The surface covered by this antibody Fv lay on the PadR N-terminal domain-containing protein, a transcription regulator. It comprised helices in which aromatic and aliphatic side chains mixed with glutamates and lysines, together with a basic strand and a glycine-rich loop.

Target sequence: MGAKISSDLIRGHTDTIVLAILKEGDSYGYEIYKKIIEKSEGQYELKEATLYSSFRRLEQEGCVTSYWGSETQGGRRKYYSMTASGETLYKRNRDDWEFTKEVIDKLL

Starting binder: VH: EVQLVQSGAEVKKPGASVKVSCKASGYTFTDYGIHWVRQAPGQGLEWIGGIMLLFEEIYYRRKFQGRVTMTADTSTSTVYMELSSLRSEDTAVYYCARVLSDILEHGFILAYWGQGTLVTVSS VL: DVQVTQSPSSLSASVGDRVTITCRSSQSLLRSDGLSGLSWYLHKPGKAPQLLIYDASTRASGVPDRFSGSGSGTDFTLTISSLQPEDFATYYCLQNKNETLTFGQGTKVEIK

Modelled complex:
């Protein structure tokens, strides 16, 4: 079993991670999850409800929009797209993370 | 405790439709996906499709695409599977199953099963 | 489409025997976390299927430790170390790497 990042250490970053995935293109819930697991090499554990709460929060704040995808892939999927406000939030949160990392590194 | 209770046996003629229900209890209904599996007489288990309730995503096995519809009613904690244009080959026991975990990494592991619903298609 | 094939299709065994069933996938089931999306089920006539093993080797809650799973990627094995009377059933592997699931054709374990 590989190492997992602590939930305490990752708290509050789900929205930024979702936006980072959507910066690469529109996607749907299970695909966003798969990209997160791939990029984190399985080190980031996610519940469906946690990821869904992020989608809701981002949509409520106008950072993403949603639409129904084509029926051609053997089912029905809700896609998310990042807005200009979403990109602004992503950049701010990424910069805040870099600052936080620098401060914490000095204290360790 | 997790329970899945399915609707009763059905007898249908070729060309008709059947709608099987699966009522869930003992957990937060929307947090876990529900899948449908069938077994025809003398055959193995066959996955039909599944629904992720929070994500509002539905997946069908290709061979059922166009004939199967899965829906849910959150007010009654019930998932439905409707199969149309029935053929004699659709005679089977139909099972609903809930996934083991709300942790996405585990994937679709079918841990909790309904009692099964016999659907007989005969002329 | 991911195909999974079990071997053997059936076998005869006595109580106390060690039983081995294999499952081979047409594509790698290895996930980014290093685990494989393969589960094993037991099914008896007139009853719902029962989960035995998931992630190739993790025993489900309440499943006796005589059941074990092994393998990774494309080749997987279910082992019953000492067959009990209640273990005469049909066993299925299921690939669950992605959004669509595929059962193996089943292995019937019969009393000798």
């Amino acid at each position: 079993m590989g190492a997992k990042i602590s939930s305490d250490l990752i708290r509050g970053h789900t929205d930024t991670i979702v936006l980072a995935i959507l910066k690469e293109g529109d996607s749907y819930g299970y695909e966003i999850y798969k990209k997160i697991i791939e990029k984190s090499e399985g080190q980031y554990e996610l519940k469906e409800a946690t990821l869904y709460s992020s989608f809701r929060r981002l949509e409520q704040e106008g950072c993403v929009t949603s639409y129904w995808g084509s029926e051609t892939q053997g089912g029905r999927r809700k896609y998310y797209s990042m807005t200009a406000s979403g990109e602004t939030l992503y950049k701010r949160n990424r910069d805040d993370w870099e600052f936080t990392k620098e401060v914490i590194d000095k204290l360790l | 405790e997790v329970q899945l209770v399915q609707s009763g046996a059905e007898v249908k003629k070729p060309g008709a439709s059947v709608k099987v229900s699966c009522k869930a209890s003992g957990y937060t209904f929307t947090d876990y996906g529900i899948h449908w599996v069938r077994q025809a007489p003398g055959q193995g288990l066959e996955w039909i499709g599944g629904i992720m309730l929070l994500f509002e995503e539905i997946y069908y096995r290709r061979k059922f695409q166009g004939r199967v519809t899965m829906t849910a009613d959150t007010s009654t904690s019930t998932v439905y599977m409707e199969l149309s244009s029935l053929r004699s080959e659709d005679t089977a026991v139909y099972y609903c199953a809930r996934v083991l975990s709300d942790i996405l990494e585990h994937g679709f592991i079918l841990a909790y099963w309904g009692q099964g619903t016999l659907v007989t298609v005969s002329s | 489409d991911v195909q999974v094939t079990q071997s053997p299709s059936s076998l005869s065994a006595s109580v106390g025997d060690r039983v081995t069933i294999t499952c081979r996938s047409s594509q790698s089931l290895l996930r980014s976390d290093g685990l494989s999306g393969l589960s094993w089920y037991l099914h008896k006539p007139g009853k719902a299927p029962q989960l035995l093993i998931y992630d190739a080797s993790t025993r489900a809650s309440g499943v006796p430790d005589r059941f074990s799973g092994s393998g990774s990627g494309t080749d997987f094995t279910l082992t019953i170390s000492s067959l009990q009377p209640e273990d005469f059933a049909t066993y299925y592997c299921l690939q669950n790497k992605n959004e669509t699931l595929t059962f193996g054709q089943g292995t019937k374990v019969e009393i000798k």

All structures and binding outcomes described here were computed predictions, and none was measured in an experiment. Residues are numbered sequentially along each chain, not by an antibody scheme. Binder residues are marked heavy or light, and all others belong to the target. Each mutant was compared with the parent sequence, meaning the best design up to that point.

## Heavy I58T and light D33Y

The model suggested that heavy I58T and light D33Y left affinity for the target higher than before. In CDR-H2, heavy I58 had paired with target R76 only through its backbone. Threonine kept that pairing and added a side-chain hydrogen bond to the R76 backbone, while its own backbone bonded to R77.

In CDR-L1, light D33 had only grazed target E41 and G42, whereas tyrosine rested against I37 and E41, and light S32 gave up its contact with I37. Replacing an acid with a ring beside a glutamate plausibly helped, though either edit could have supplied the gain. Both entered the parent sequence.

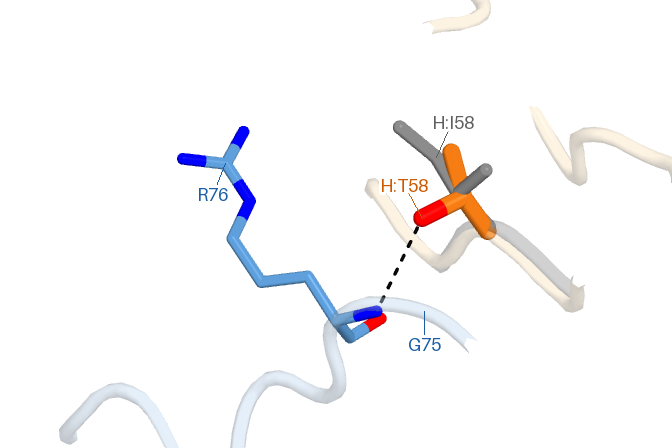
Heavy I58T beside target G75 and R76, with the old side chain in gray, the new one in orange and target residues in blue. Throughout, dashed lines are the polar contacts of just the one model drawn; some don't hold up in repeat predictions, and the text doesn't count them.

## Heavy L54M/T58I

With heavy L54M/T58I, the complex was predicted to be less stable. Methionine at heavy 54, in CDR-H2, covered target E48, A49 and Y52 as leucine had, and added a backbone hydrogen bond to E48, although heavy M52 lost touch with that residue. Restoring isoleucine at heavy 58 removed the extra bonds to R76 and R77. The cost may have come from those losses or from methionine's greater flexibility. Neither edit was kept.

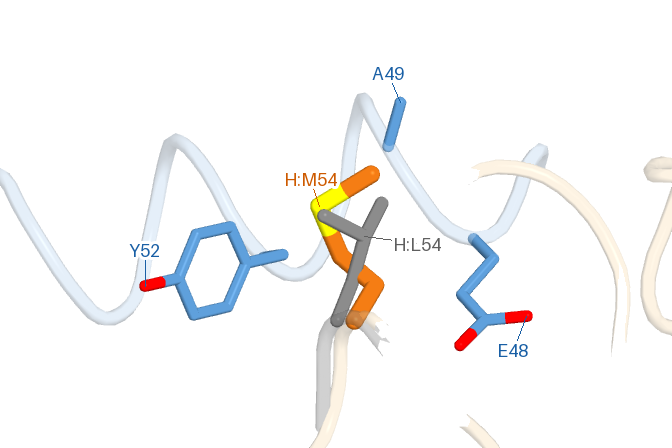
Heavy L54M with target E48, A49 and Y52.

## Heavy F108W and light S32D

The binder was changed by heavy F108W and light S32D, with no net effect on computed binding. Tryptophan in CDR-H3 lay against target Y30 just as phenylalanine had, so the larger ring found no new partner. Light D32 retained serine's contact with E38 but brought like charges together, a penalty that was presumably small or offset. The parent sequence stood.

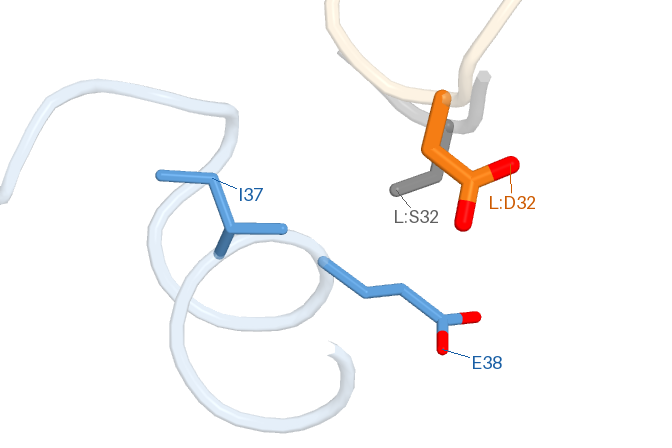
Light S32D with target I37 and E38.

## Heavy F55R/E105W

In the presence of heavy F55R/E105W, modelled binding appeared greatly diminished. Heavy F55, in CDR-H2, had occupied a pocket formed by target G29, Y30, E48, L51, Y52 and F55. Arginine made a salt bridge with E48 but packed only against Y52, suggesting that a charge was a poor substitute for filling this largely nonpolar site.

In CDR-H3, heavy W105 lay against target Y33, I37 and E45 but lacked glutamate's salt bridge to K4, which may also have mattered. Both edits were discarded.

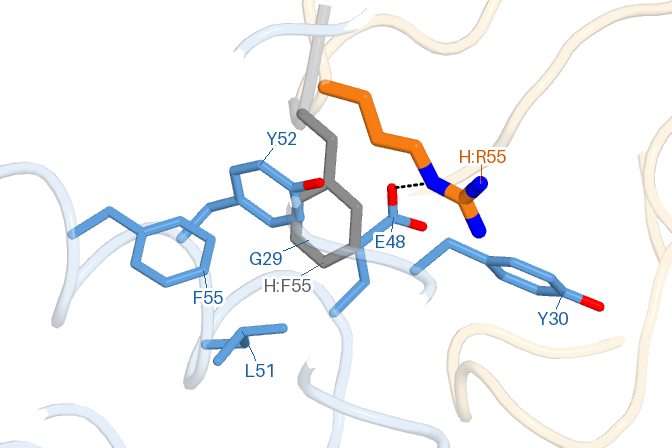
Heavy F55R among target G29, Y30, E48, L51, Y52 and F55.

## Heavy L53F/G107A

According to the model, heavy L53F/G107A raised affinity. Direct contacts did not explain this: before and after, heavy 53 in CDR-H2 only brushed target E48, and heavy 107 in CDR-H3 only brushed Y30.

Nearby, the backbones of heavy L54 and heavy F55 gained hydrogen bonds to E48, and heavy D102 formed a salt bridge with K47. Heavy E57 lost its packing against Y28, and heavy L104 its backbone bond to target Y33. The edits may have acted indirectly by adjusting how the loops sat. Both were carried forward.

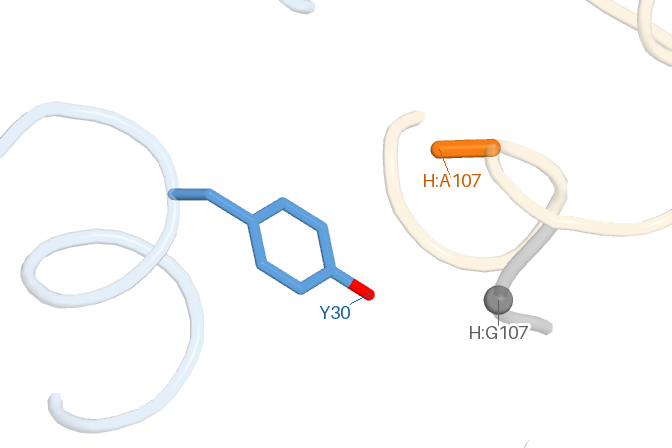
Heavy G107A near target Y30, with the old binder laid onto the new pose.

## Heavy F55L/T58I

Once the binder acquired heavy F55L/T58I, the complex was expected to be about as stable as before. Leucine lost the ring's contact with target Y30 but reached the rest of the pocket, including L51, so an aromatic side chain did not seem essential there.

Heavy I58 lacked threonine's side-chain bond to R76 but this time retained the backbone bond to R77. Losing the hydroxyl was therefore tolerable, at least in this combination. The parent sequence was unchanged.

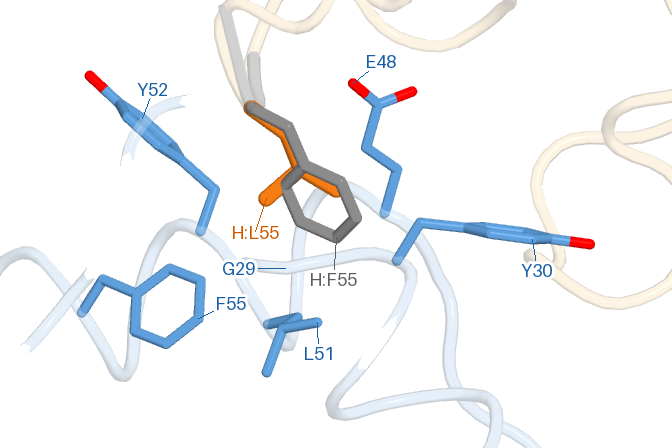
Heavy F55L among target G29, Y30, E48, L51, Y52 and F55.

## Heavy F55S/I103R

This mutant carried heavy F55S/I103R, and what followed was a severe impairment of predicted binding. The small, polar serine hardly reached the pocket walls, and neighbouring heavy E56 lost its salt bridge to target K78. In CDR-H3, heavy R103 kept isoleucine's contact with E45 and added a salt bridge to it. The vacated pocket was the likelier cause, although the arginine was not tested alone. Neither edit survived.

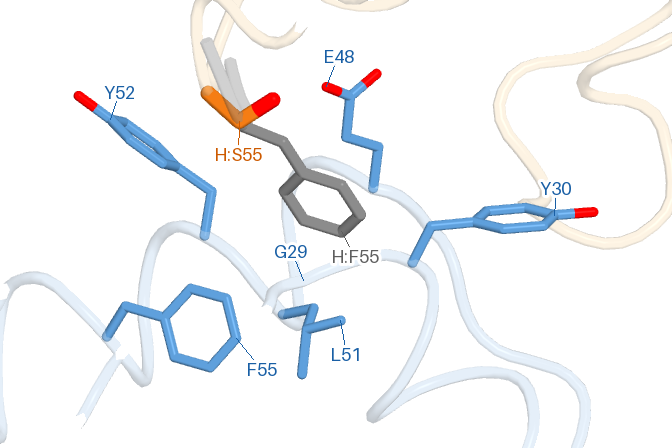
Heavy F55S with target G29, Y30, E48, L51, Y52 and F55.

## Heavy F55M/Y59L

With heavy F55M/Y59L present, computed binding appeared diminished. Methionine reached the same pocket residues as the tolerated leucine had, which pointed some suspicion at the other edit. Heavy Y59, in CDR-H2, had lain against target R77, whereas leucine scarcely met it, and heavy T58 lost its extra bonds to R76 and R77. A flat ring is a good partner for arginine and may have steadied this stretch. The mutant was set aside.

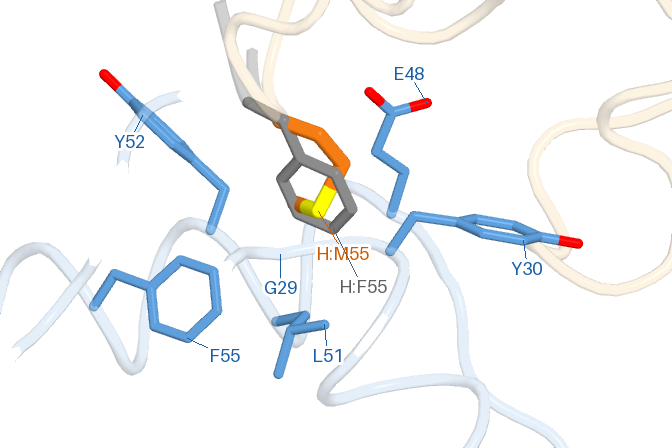
Heavy F55M among target G29, Y30, E48, L51, Y52 and F55.

## Heavy F55T/F108V

The model indicated that heavy F55T/F108V left affinity far lower than before. It could not place the binder reliably, so there were no new contacts to interpret. In the parent sequence both phenylalanines had touched target Y30, with heavy F55 also filling the adjacent pocket. Short, branched replacements probably removed too much nonpolar surface, and the parent sequence was retained.

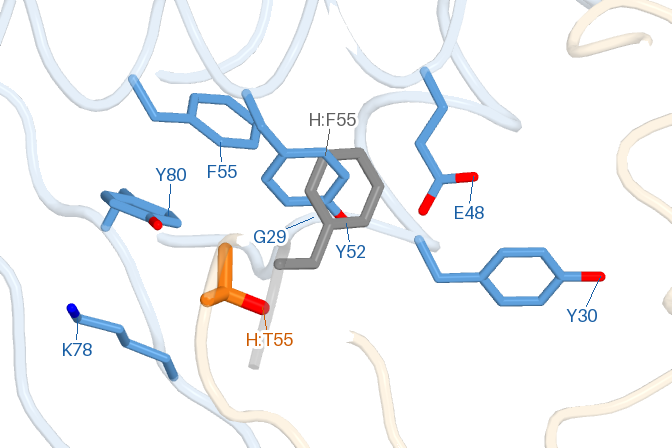
Heavy F55T with target G29, Y30, E48, Y52, F55, K78 and Y80.

## Heavy I103Y and light S36N

On acquiring heavy I103Y and light S36N, the binder was predicted to form a more stable complex. Heavy I103 had touched only target E45, while tyrosine extended along the loop over E45, L46 and K47. Heavy E105 also gained a hydrogen bond to target Y33, although heavy E57 and heavy Q65 lost bonds to the backbones of Y30 and E71, respectively.

Light 36, in CDR-L1, made no persistent target contact as either serine or asparagine. The tyrosine's broader coverage was thus the more plausible explanation, without excluding an indirect effect of the light edit. Both joined the parent sequence.

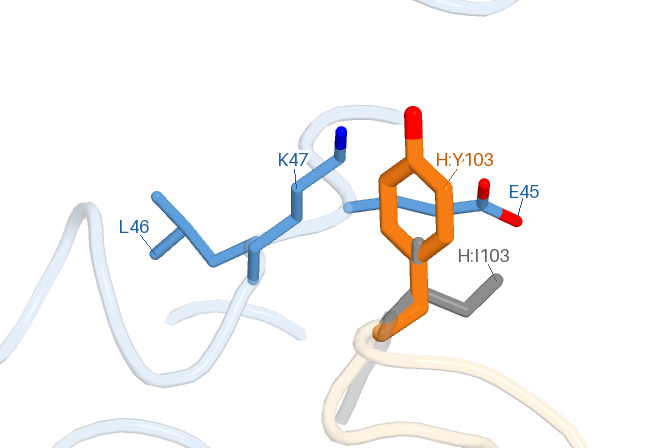
Heavy I103Y beside target E45, L46 and K47.

## Heavy Y103D and light Y33I

Heavy Y103D and light Y33I were introduced, and modelled binding was sharply impaired. Aspartate gave up the packing along target E45, L46 and K47 and placed a negative charge near E45. Light I33 still touched I37 but no longer reached E41 or G42. Shrinking both contact patches while adding repulsion could account for the large loss, though each edit's share was unknown. Both tyrosines stayed in the parent sequence.

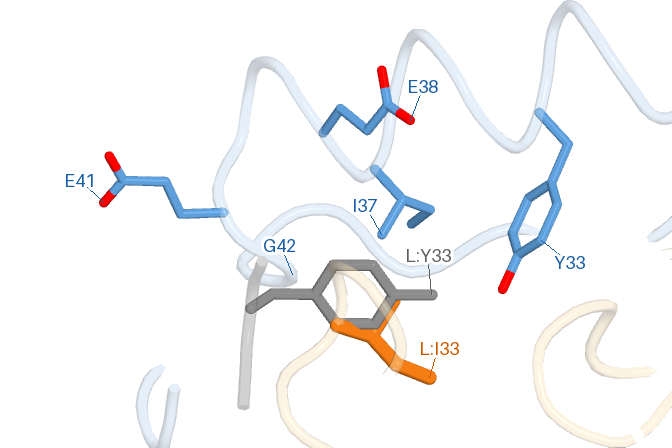
Light Y33I with target Y33, I37, E38, E41 and G42.

## Heavy D31S/L104I

In the presence of heavy D31S/L104I, predicted binding appeared essentially unaffected. Heavy 31, in CDR-H1, remained at the fringe near target E48. In CDR-H3, heavy I104 preserved leucine's packing against target Y30, Y33, L46, K47 and E48, kept the backbone pairing with L46, and also reached L51. The site seemed to accept either aliphatic shape, and the edits were not adopted.

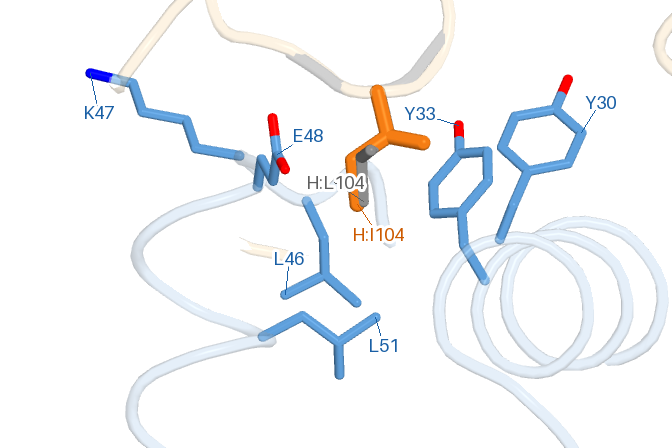
Heavy L104I among target Y30, Y33, L46, K47, E48 and L51.

## Heavy E56V/D102T

The model suggested that heavy E56V/D102T left affinity about where it was. The salt bridges from heavy E56 to target K78 and from heavy D102 to K47 disappeared. Yet valine still lay against W68, and threonine still touched K47 and paired with the E48 backbone. Salt bridges often contribute little net energy because their charges must shed water, which may have applied here. The parent sequence stood.

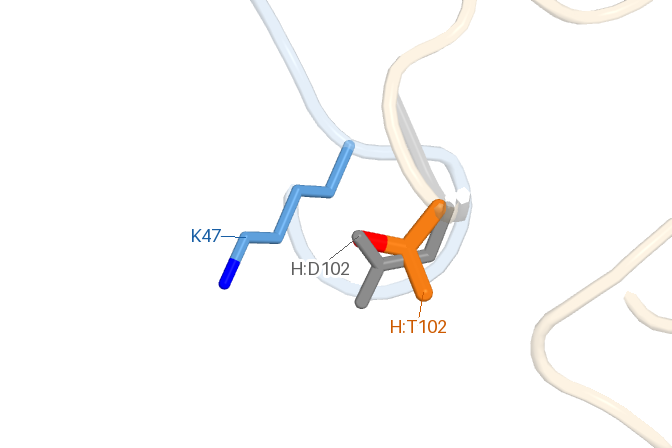
Heavy D102T beside target K47.

## Heavy D102Q and light E99Q

Given heavy D102Q and light E99Q, the complex was computed to be roughly as stable as before. Heavy Q102 lost the salt bridge to target K47 while keeping its packing and the backbone pairing with E48. In CDR-L3, light Q99 gave up salt bridges to K34 and R77 and packing against Y28, but held the hydrogen bond to Y28 and the contact with Y30. These charges again looked dispensable, and neither edit was taken up.

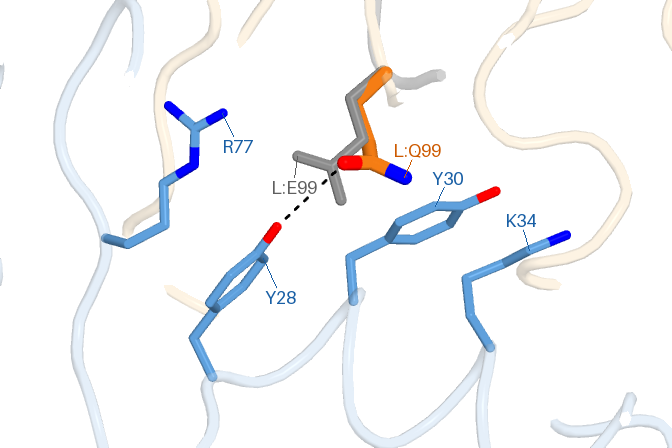
Light E99Q with target Y28, Y30, K34 and R77.

## Heavy Y59G/Y103L

The binder received heavy Y59G/Y103L, and the predicted consequence was impaired binding. Glycine left nothing to rest against target R77, and hydrogen bonds from heavy T58, heavy Y60 and heavy Q65 to R77, G74 and G75, respectively, were lost. Heavy L103 touched only E45, as isoleucine once had. Both changes echoed earlier mutants lacking these rings, so either could have contributed. They were dropped.

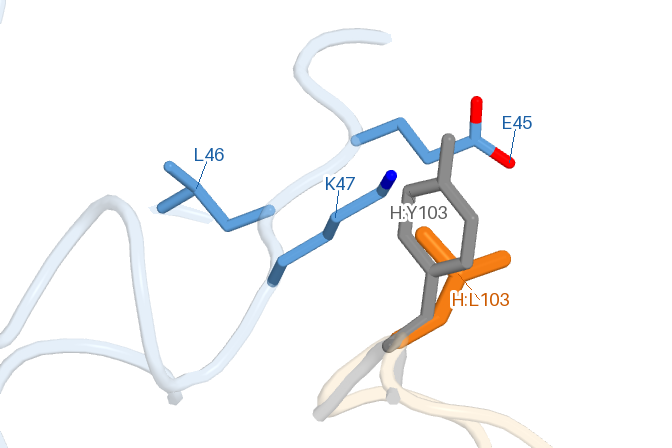
Heavy Y103L beside target E45, L46 and K47.

## Heavy F55I/Y103E

With heavy F55I/Y103E in place, binding appeared weaker in the model. Isoleucine stayed in the pocket but missed target Y30 and, unlike leucine, L51. Heavy E103 touched E45 and K47 and bonded to the L46 backbone, but set its charge close to that of E45. Incomplete filling and repulsion were both plausible costs, and the parent sequence was kept.

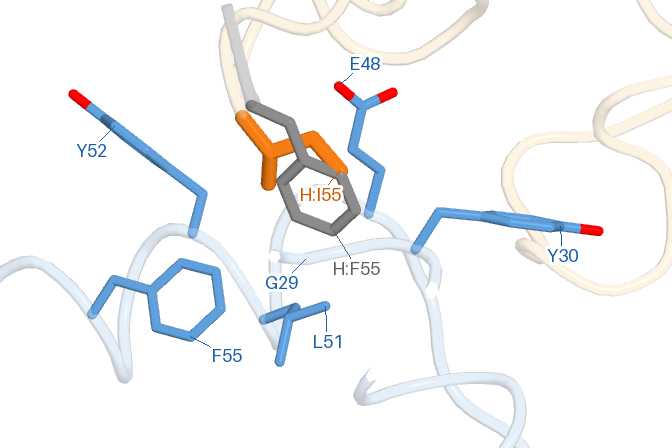
Heavy F55I among target G29, Y30, E48, L51, Y52 and F55.

## The resulting design

The best design carried heavy L53F/I58T/I103Y/G107A and light D33Y/S36N. It was predicted to bind far better than the starting binder, with a confidently modelled interface.

Final sequence: VH: EVQLVQSGAEVKKPGASVKVSCKASGYTFTDYGIHWVRQAPGQGLEWIGGIMFLFEETYYRRKFQGRVTMTADTSTSTVYMELSSLRSEDTAVYYCARVLSDYLEHAFILAYWGQGTLVTVSS VL: DVQVTQSPSSLSASVGDRVTITCRSSQSLLRSYGLNGLSWYLHKPGKAPQLLIYDASTRASGVPDRFSGSGSGTDFTLTISSLQPEDFATYYCLQNKNETLTFGQGTKVEIK

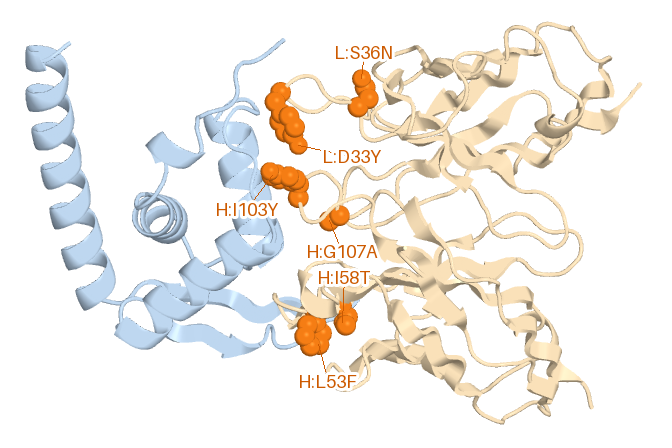
The whole final complex, with the target in pale blue, the binder in pale orange and side chains that differ from the start as orange spheres.

Because edits came in pairs, preferences at single positions remained inferences. The predictions favored a nonpolar core: phenylalanine or leucine at heavy 55 reaching target L51, leucine or isoleucine at heavy 104, and an aromatic ring at heavy 108 against Y30. Around it they favored tyrosines at heavy 103 along E45 to K47, at heavy 59 against R77, and at light 33 over I37 and E41. Backbone pairing through heavy 58, 60, 102 and 104 completed the interface. Threonine at heavy 58, phenylalanine at heavy 53 and alanine at heavy 107 accompanied gains, whereas the charges at heavy 56, heavy 102 and light 99 could be removed with little predicted effect.

The predictions disfavored small polar or charged residues at heavy 55, acids at heavy 103 beside target E45, and trading the interface tyrosines for smaller side chains.